Shaping a nanobody against ACR

The target is ACR, a protein from Rhodobacterales, and the sequence used here may be just one domain of it.

Target sequence: MIRLIAGLVFATMLWTGHVQAACLLDRVGLRNETTQVNFDIELAVAPQDRARGLMFRESLPKRAGMLFIFDPPQPVVFWMKNTLIPLDIIFVDRTGTVTSIHENAIPGDLTPIEGGDSVYAVLEINAGLAARYLITPGTQMRHEVFSQGPAIWPC

The binder is a nanobody of 122 residues, numbered sequentially along the chain and not by an antibody scheme.

Starting design: QVQLVESGGGVVQAGGSLRLSCAASGSTDGILIMAWYRQAPGNVRRLVAAIRTVDGRANYEDSVRGRFTISRDNAENTVSLQMNSLKPEDTAIYYCNVAQMLPDSPVAQHSWGQGTQVTVSS

A model of the two together, with the target as the first chain:
Amino acid sequence: MIRLIAGLVFATMLWTGHVQAACLLDRVGLRNETTQVNFDIELAVAPQDRARGLMFRESLPKRAGMLFIFDPPQPVVFWMKNTLIPLDIIFVDRTGTVTSIHENAIPGDLTPIEGGDSVYAVLEINAGLAARYLITPGTQMRHEVFSQGPAIWPC
Amino acid sequence: QVQLVESGGGVVQAGGSLRLSCAASGSTDGILIMAWYRQAPGNVRRLVAAIRTVDGRANYEDSVRGRFTISRDNAENTVSLQMNSLKPEDTAIYYCNVAQMLPDSPVAQHSWGQGTQVTVSS
Repeated sequence: MIRLIAGLVFATMLWTGHVQAACLLDRVGLRNETTQVNFDIELAVAPQDRARGLMFRESLPKRAGMLFIFDPPQPVVFWMKNTLIPLDIIFVDRTGTVTSIHENAIPGDLTPIEGGDSVYAVLEINAGLAARYLITPGTQMRHEVFSQGPAIWPC
Repeated sequence: QVQLVESGGGVVQAGGSLRLSCAASGSTDGILIMAWYRQAPGNVRRLVAAIRTVDGRANYEDSVRGRFTISRDNAENTVSLQMNSLKPEDTAIYYCNVAQMLPDSPVAQHSWGQGTQVTVSS
């Protein structure tokens, strides 16, 4: 009986080491019951970084994007002013759960896009990729920025 | 740029009422949303209520729905939070917030007040 307890402790320590190695600062994971995909991202945390966003970009690589962080979670509004490429805009709560998606945002459109009342993160990617990868509300996001709270998909 | 000044916090008995007020001044063009947040000890800051400047549509955290009312005076750029039937769990620092759309940004910027303490004693 004493030998079984020691084996379980050793296995637990190995497991925790692998989980911590899973997250990269410049990559975000998305998963649900039908898909799992990664995007290579630029992180926008400071107000100055968010204020530029993807404005004036003439293109993004296929699996590239920008991840905006709003701490604390807050109402978030975007528009497509000075944005030259069509985007999907994915709104995410403090847990890493996708709460809404604005697909196919039109370059230069000044209509405000409201993301909800408690938005922690926003992922902007090339338009059409949310549909192609079956990214829907309830999709789970993984990134280090969720680690200080109740992450639904931990690193 | 935008300055937010909160007032109306204090100590109140459970079941009582308080009215918080927040005045926005300075560069107030482009304010789309005015809101109240709160932060209880040991917790993160959370949205309590928000109101849209265009149409006055409001939304509330579930725990305050029916007890709290957010309102806005468009002429004064003032947002208020009427808090009725207060409970000890409403004890927090309450923060005023605005979301402002600026011409040089793809996303609204948030400005915060300094916070006002609300304490509900049993």

The site on the target centres on a strand, Val76 to Phe78, flanked by loop residues Pro75 and Trp79. Around it lie the helical stretch Arg50 to Arg52, the nonpolar Met55, Phe68 and Phe70, and the acidic Glu114. The nanobody lays its third binding loop, CDR3, along this strand, with CDR1, CDR2 and the framework alongside.

All structures and binding effects here are computed, not measured. Each variant is compared with the reference, the best design up to that point.

Assume L32Y, V54D and V107A are introduced. Is binding predicted to drop? No, it is predicted to rise sharply. In CDR1, Leu32 touches only the target's Val77, while Tyr32 also reaches Pro112 and Glu114, hydrogen bonding to the latter. In CDR3, Ala107 gives up valine's contact with the target's Arg50 but stays against Phe70 and Phe78. Position 54, in CDR2, makes no lasting contact either way. The tyrosine's reach is a plausible cause, though the swaps cannot be separated. All three go into the new reference.

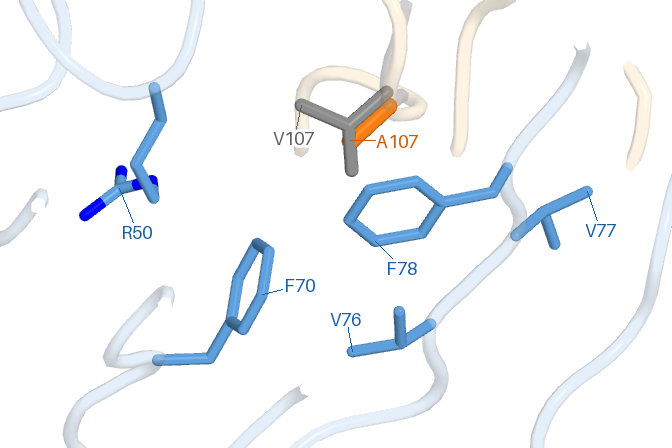
V107A beside the target's Arg50, Phe70 and Phe78, with the old side chain gray, the new one orange and target residues blue. Here and below, any dashes link polar atoms that lie close in one sampled model; the text goes by what most predictions agree on, which may be fewer bonds.

Would a variant with R52K, P103V and S105R bind better or worse than the reference? Much worse, by prediction. In the reference, the binder's Arg52 forms a salt bridge with the target's Glu114, Pro103 rests on Lys81, and Ser105 has a backbone hydrogen bond to Trp79. The variant cannot be placed reliably, so its contacts are unknown. Losing proline's rigidity or adding positive charge near Lys81 might hurt.

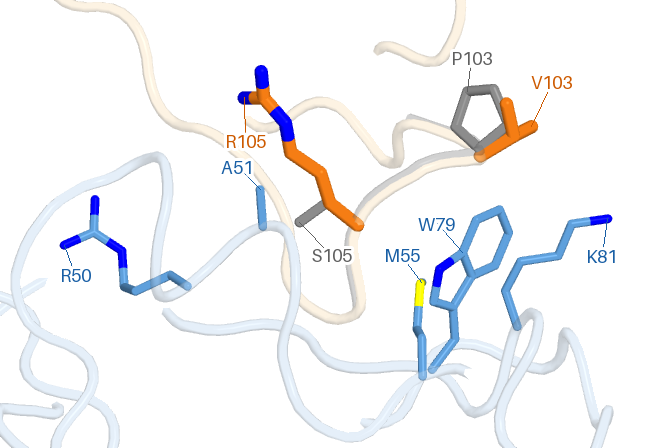
S105R and P103V near the target's Ala51, Trp79 and Lys81.

How does predicted affinity change with P106V and H110Q, both in CDR3? It rises greatly. Proline has no backbone NH to donate, but valine does. Val106 keeps the backbone hydrogen bond with the target's Trp79 and adds one with Ala51, leaving Arg52 while still lying against Met55, Phe68 and Phe78. Gln110 drops histidine's contacts with the target's Gln74 but keeps those with Pro75. The added backbone bond is the likelier source of the gain, and the reference takes on both swaps.

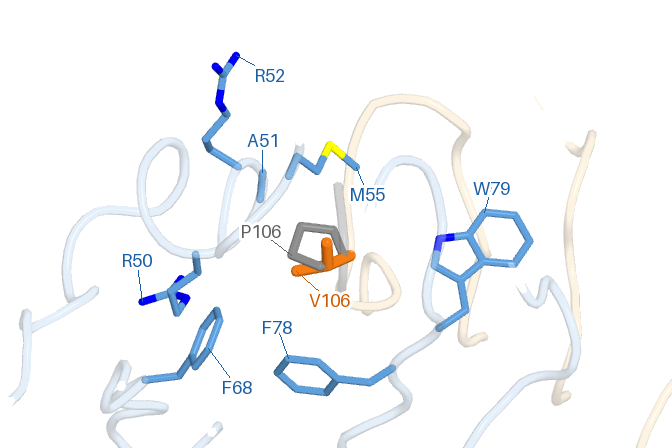
P106V among the target's Ala51, Met55, Phe68, Phe78 and Trp79.

Could I33V, D104Y and S105A give the binder a tighter hold? No, the predicted hold is far looser. Shortening Ile33 in CDR1 removes its contact with the target's Glu114, and neighbouring Tyr32 loses its packing there too. Tyr104 only grazes Ala51 and Met55, as aspartate does, and Ala105 keeps serine's contacts. The visible damage is around Glu114, which suggests that isoleucine helps support that patch.

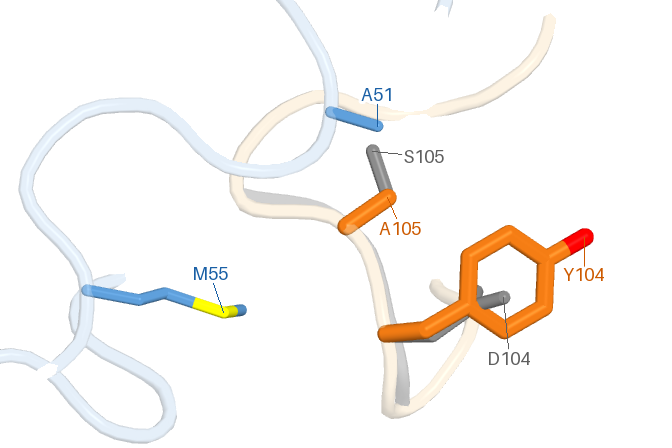
S105A and D104Y next to the target's Ala51 and Met55.

Suppose we make R57H, A99Y and M101K. Should we expect binding to drop? Yes, steeply. The reference has a second salt bridge to the target's Glu114, from Arg57 in CDR2, while in CDR3 Ala99 brushes Val77 and Met101 covers Val77 and Trp79. No dependable complex emerges for the variant. Histidine is shorter than arginine and mostly neutral, tyrosine needs room, and lysine brings charge to a greasy surface, so any of them could be responsible.

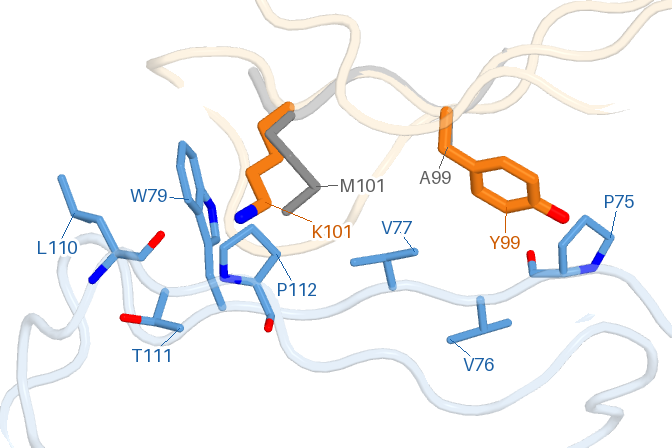
M101K and A99Y near the target's Val77 and Trp79, with the variant laid onto the earlier design's pose.

Does the reference bind better or worse once it carries I33Y, D104L and A108R? Far worse, the prediction says, and the binding position becomes uncertain. Ile33 had been touching the target's Glu114, and Asp104 hardly touched anything. Ala108 had sat against Val77, the two paired backbone to backbone. Such close pairing may leave little space for an arginine, though that is only one candidate.

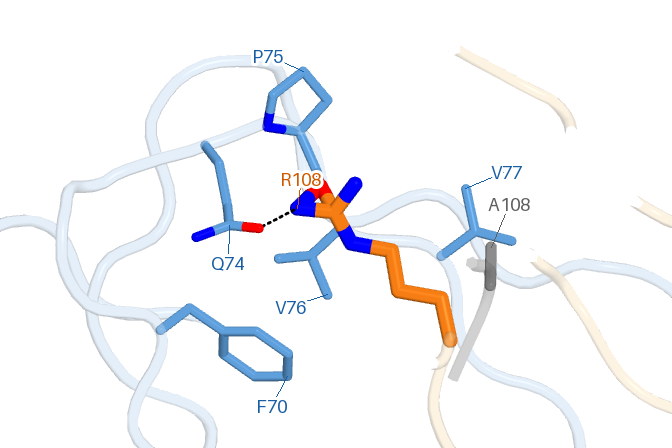
A108R by the target's Phe70, Pro75 and Val77.

What do Y32V, V106P and A107V do to predicted affinity? It falls a long way. Val32 keeps only the target's Val77, losing Pro112 and Glu114. Pro106 cannot make the backbone bond to Ala51, and it shifts off Phe68 and Phe78. Val107 regains contact with Arg50, which evidently does not make up for the rest. Two hydrogen bonds disappear together, and both may matter.

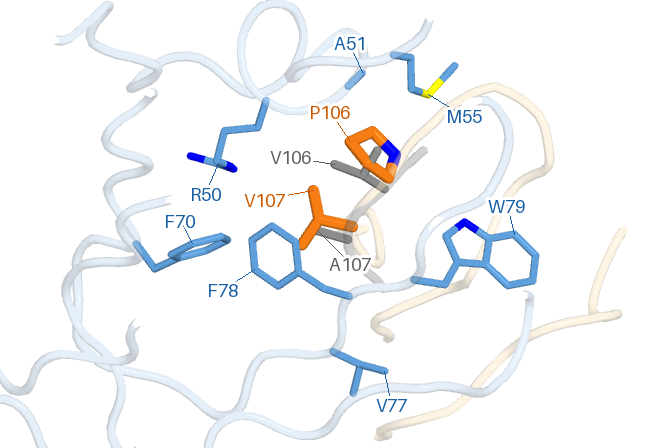
V106P and A107V facing the target's Arg50, Ala51, Phe70 and Phe78.

Might Y32V and V106P, joined by Q110Y, tighten the grip? No, the modelled grip is much looser. Tyr110 keeps the contacts with the target's Pro75 and spreads onto Phe70 and Gln74. But Val32 scarcely reaches even Val77, Pro106 lacks the Ala51 bond, and the binder's Ile33 and Ala108 lose their packing on Glu114 and Val77. Extra contact at the edge does not seem to repay these losses.

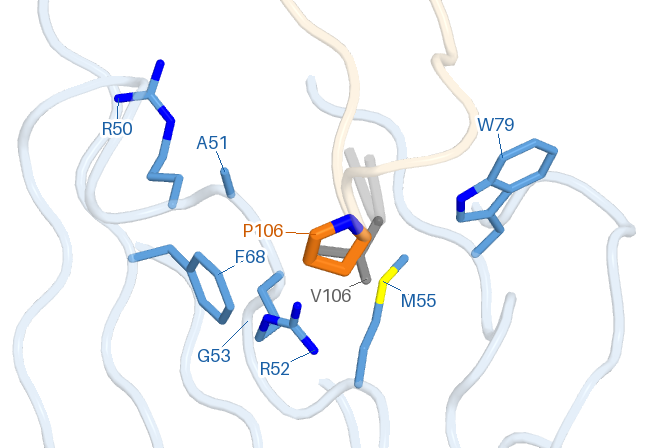
V106P beside the target's Ala51, Arg52, Met55 and Phe68.

Assume R57T and P103R are made. Is binding predicted to weaken? Yes, greatly, and the model settles on no clear arrangement. Threonine cannot reproduce Arg57's salt bridge with the target's Glu114. Arginine at 103 replaces a rigid ring resting on the target's Lys81 with a flexible chain of the same charge as that lysine. Either could explain the fall.

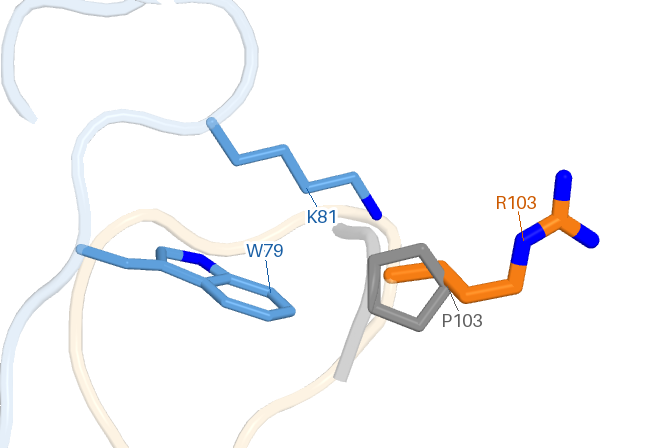
P103R near the target's Trp79 and Lys81.

Would V106S with A107W bind better or worse than the reference? Much worse, as computed. Ser106 keeps both backbone bonds and adds hydrogen bonds to the target's backbone at Arg50 and Ala51, but it abandons Met55, Phe68 and Phe78. Trp107 touches Arg50 as well as Phe70 and Phe78. Hydrogen bonds alone apparently do not suffice: serine may leave the nonpolar pocket unfilled, or tryptophan may be too large next door.

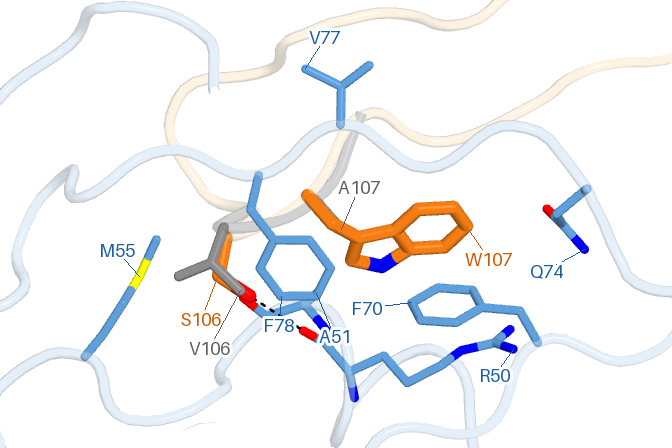
V106S and A107W among the target's Arg50, Ala51, Met55, Phe70 and Phe78.

Where does predicted affinity go with Y32R, S105D and V106L? Far down, with no trustworthy pose to inspect. The swaps replace Tyr32's ring on the target's Val77 and Pro112, put a charge where Ser105 meets Ala51, and lengthen the side chain that sits against Met55, Phe68 and Phe78. Arginine could in principle pair with Glu114, but nothing here shows that it does.

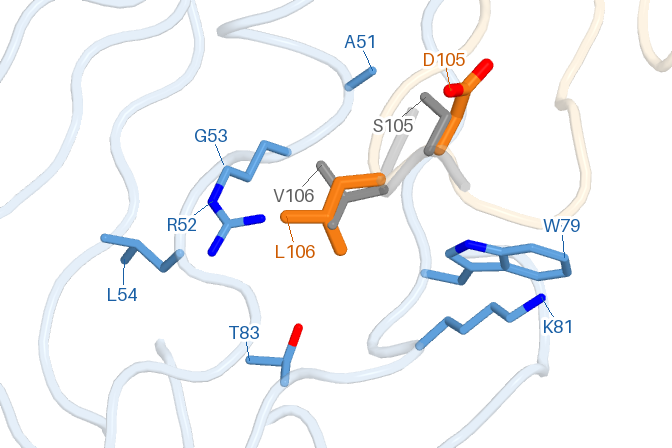
V106L and S105D near the target's Ala51, Arg52, Trp79 and Lys81.

Could Y32L and N97K strengthen the hold? No, it is predicted to be much weaker. Leu32 still covers the target's Val77 and Pro112 but misses Glu114, as Ile33 now does too. In CDR3, Asn97 skims Pro75, and Lys97 merely skims Gln74 as well, while the binder's Gln110 and Trp112 lose their packing on Pro75. The result fits a role for tyrosine's hydroxyl, though the lysine may also disturb its neighbours.

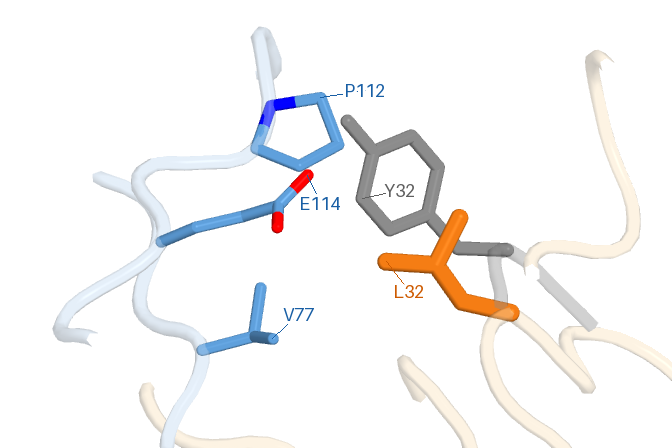
Y32L against the target's Val77, Pro112 and Glu114.

Say we introduce Y32W, P103G and S105A. Is a drop in binding expected? Yes, a large one, and the variant finds no convincing seat on the target. Tryptophan is aromatic but bulkier than tyrosine, and it lacks the hydroxyl suited to the target's Glu114. Glycine removes the ring that meets Lys81 and may slacken CDR3. Ala105 preserved its local contacts in an earlier variant, so it is a less obvious suspect.

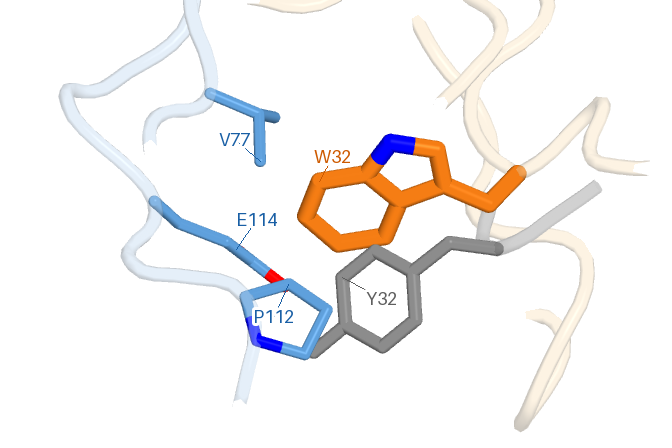
Y32W by the target's Val77, Pro112 and Glu114.

Would Y32K, S105G and V106L leave binding better or worse? Far worse, according to the model, which cannot position the variant with any certainty. Lysine lacks Tyr32's flat face for the target's Val77 and Pro112, glycine removes the side chain beside Ala51, and leucine may fit the pocket at Phe78 less well than valine. Both Leu106 variants also lose Tyr32, so leucine itself cannot be judged.

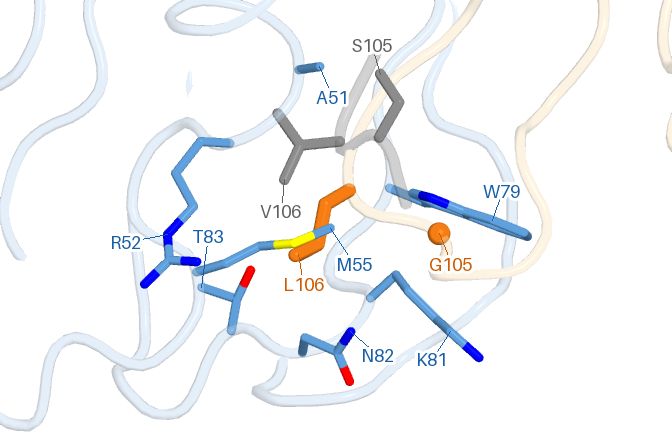
V106L and S105G near the target's Ala51, Met55 and Trp79, with the variant laid onto the earlier design's pose.

How does predicted affinity respond to V106P, A107V and Q110N? It falls sharply. Pro106 again gives up the backbone bond to the target's Ala51 and the packing on Phe68 and Phe78, while Val107 picks up Arg50. The shorter Asn110 still hydrogen bonds to Pro75 but no longer lies against it, and framework Tyr37 gains a bond to the backbone of the target's Asp117. Tyr32 is retained, so it appears unable to offset these CDR3 swaps.

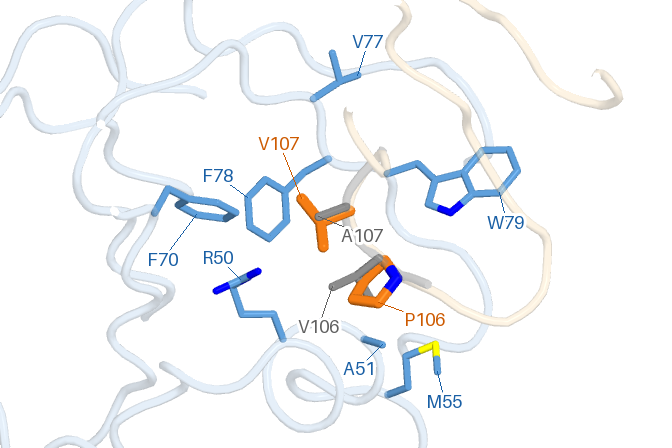
V106P and A107V alongside the target's Arg50, Ala51, Met55 and Phe70.

Could T28I and V106P make the binder hold on more tightly? No, the computed hold is far looser. Position 28, in CDR1, has no stable contact with the target as either residue. Pro106 keeps Met55, Phe68, Phe78 and the Trp79 bond, and even adds Arg52, but the backbone bond to Ala51 is gone. An indirect effect of Ile28 remains possible, yet this is the clearest sign that the bond matters.

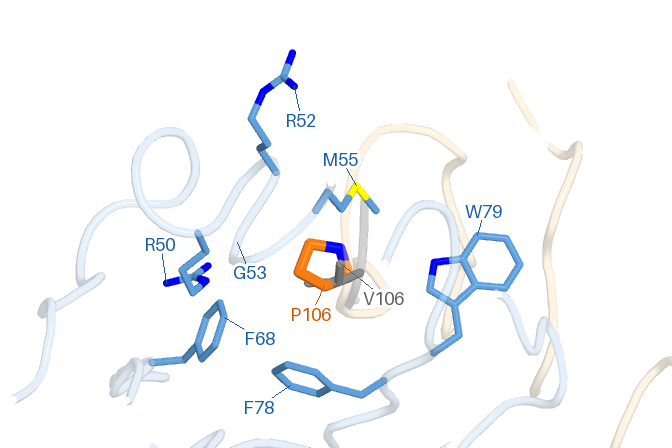
V106P within the pocket of the target's Arg52, Met55, Phe68, Phe78 and Trp79.

The best design overall carries L32Y, V54D, P106V, V107A and H110Q. It is predicted to bind far better than the starting design, and its interface is modelled with confidence.

Final design: QVQLVESGGGVVQAGGSLRLSCAASGSTDGIYIMAWYRQAPGNVRRLVAAIRTDDGRANYEDSVRGRFTISRDNAENTVSLQMNSLKPEDTAIYYCNVAQMLPDSVAAQQSWGQGTQVTVSS

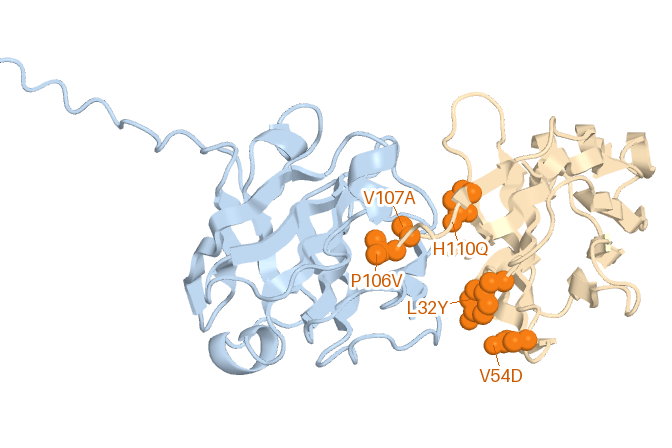
The whole final complex, with the target pale blue, the binder pale orange and the side chains that differ from the start as orange spheres.

What, then, does this target want? The predictions favor a CDR3 that bonds through its backbone, with Val106 paired to the target's Ala51 and Trp79 and Ala108 paired to Val77. Position 106 seems to need both a free NH and a compact nonpolar side chain for Met55, Phe68 and Phe78. Around it, the favored design keeps small residues at 105, 107 and 108, Met101 over Val77 and Trp79, Pro103 against Lys81, and Gln110 with framework Tyr37 and Trp112 on Pro75.

The other favored anchor is the target's Glu114, met by the binder's Tyr32, Ile33, Arg52 and Arg57. Tyrosine suits position 32 because it offers a ring to Val77 and Pro112 and a hydroxyl to the acid.

The predictions argue most clearly against proline at 106. More tentatively, since swaps always came in groups, they disfavor replacing Tyr32, Pro103 or either arginine, and adding bulk or charge where CDR3 lies close against the target.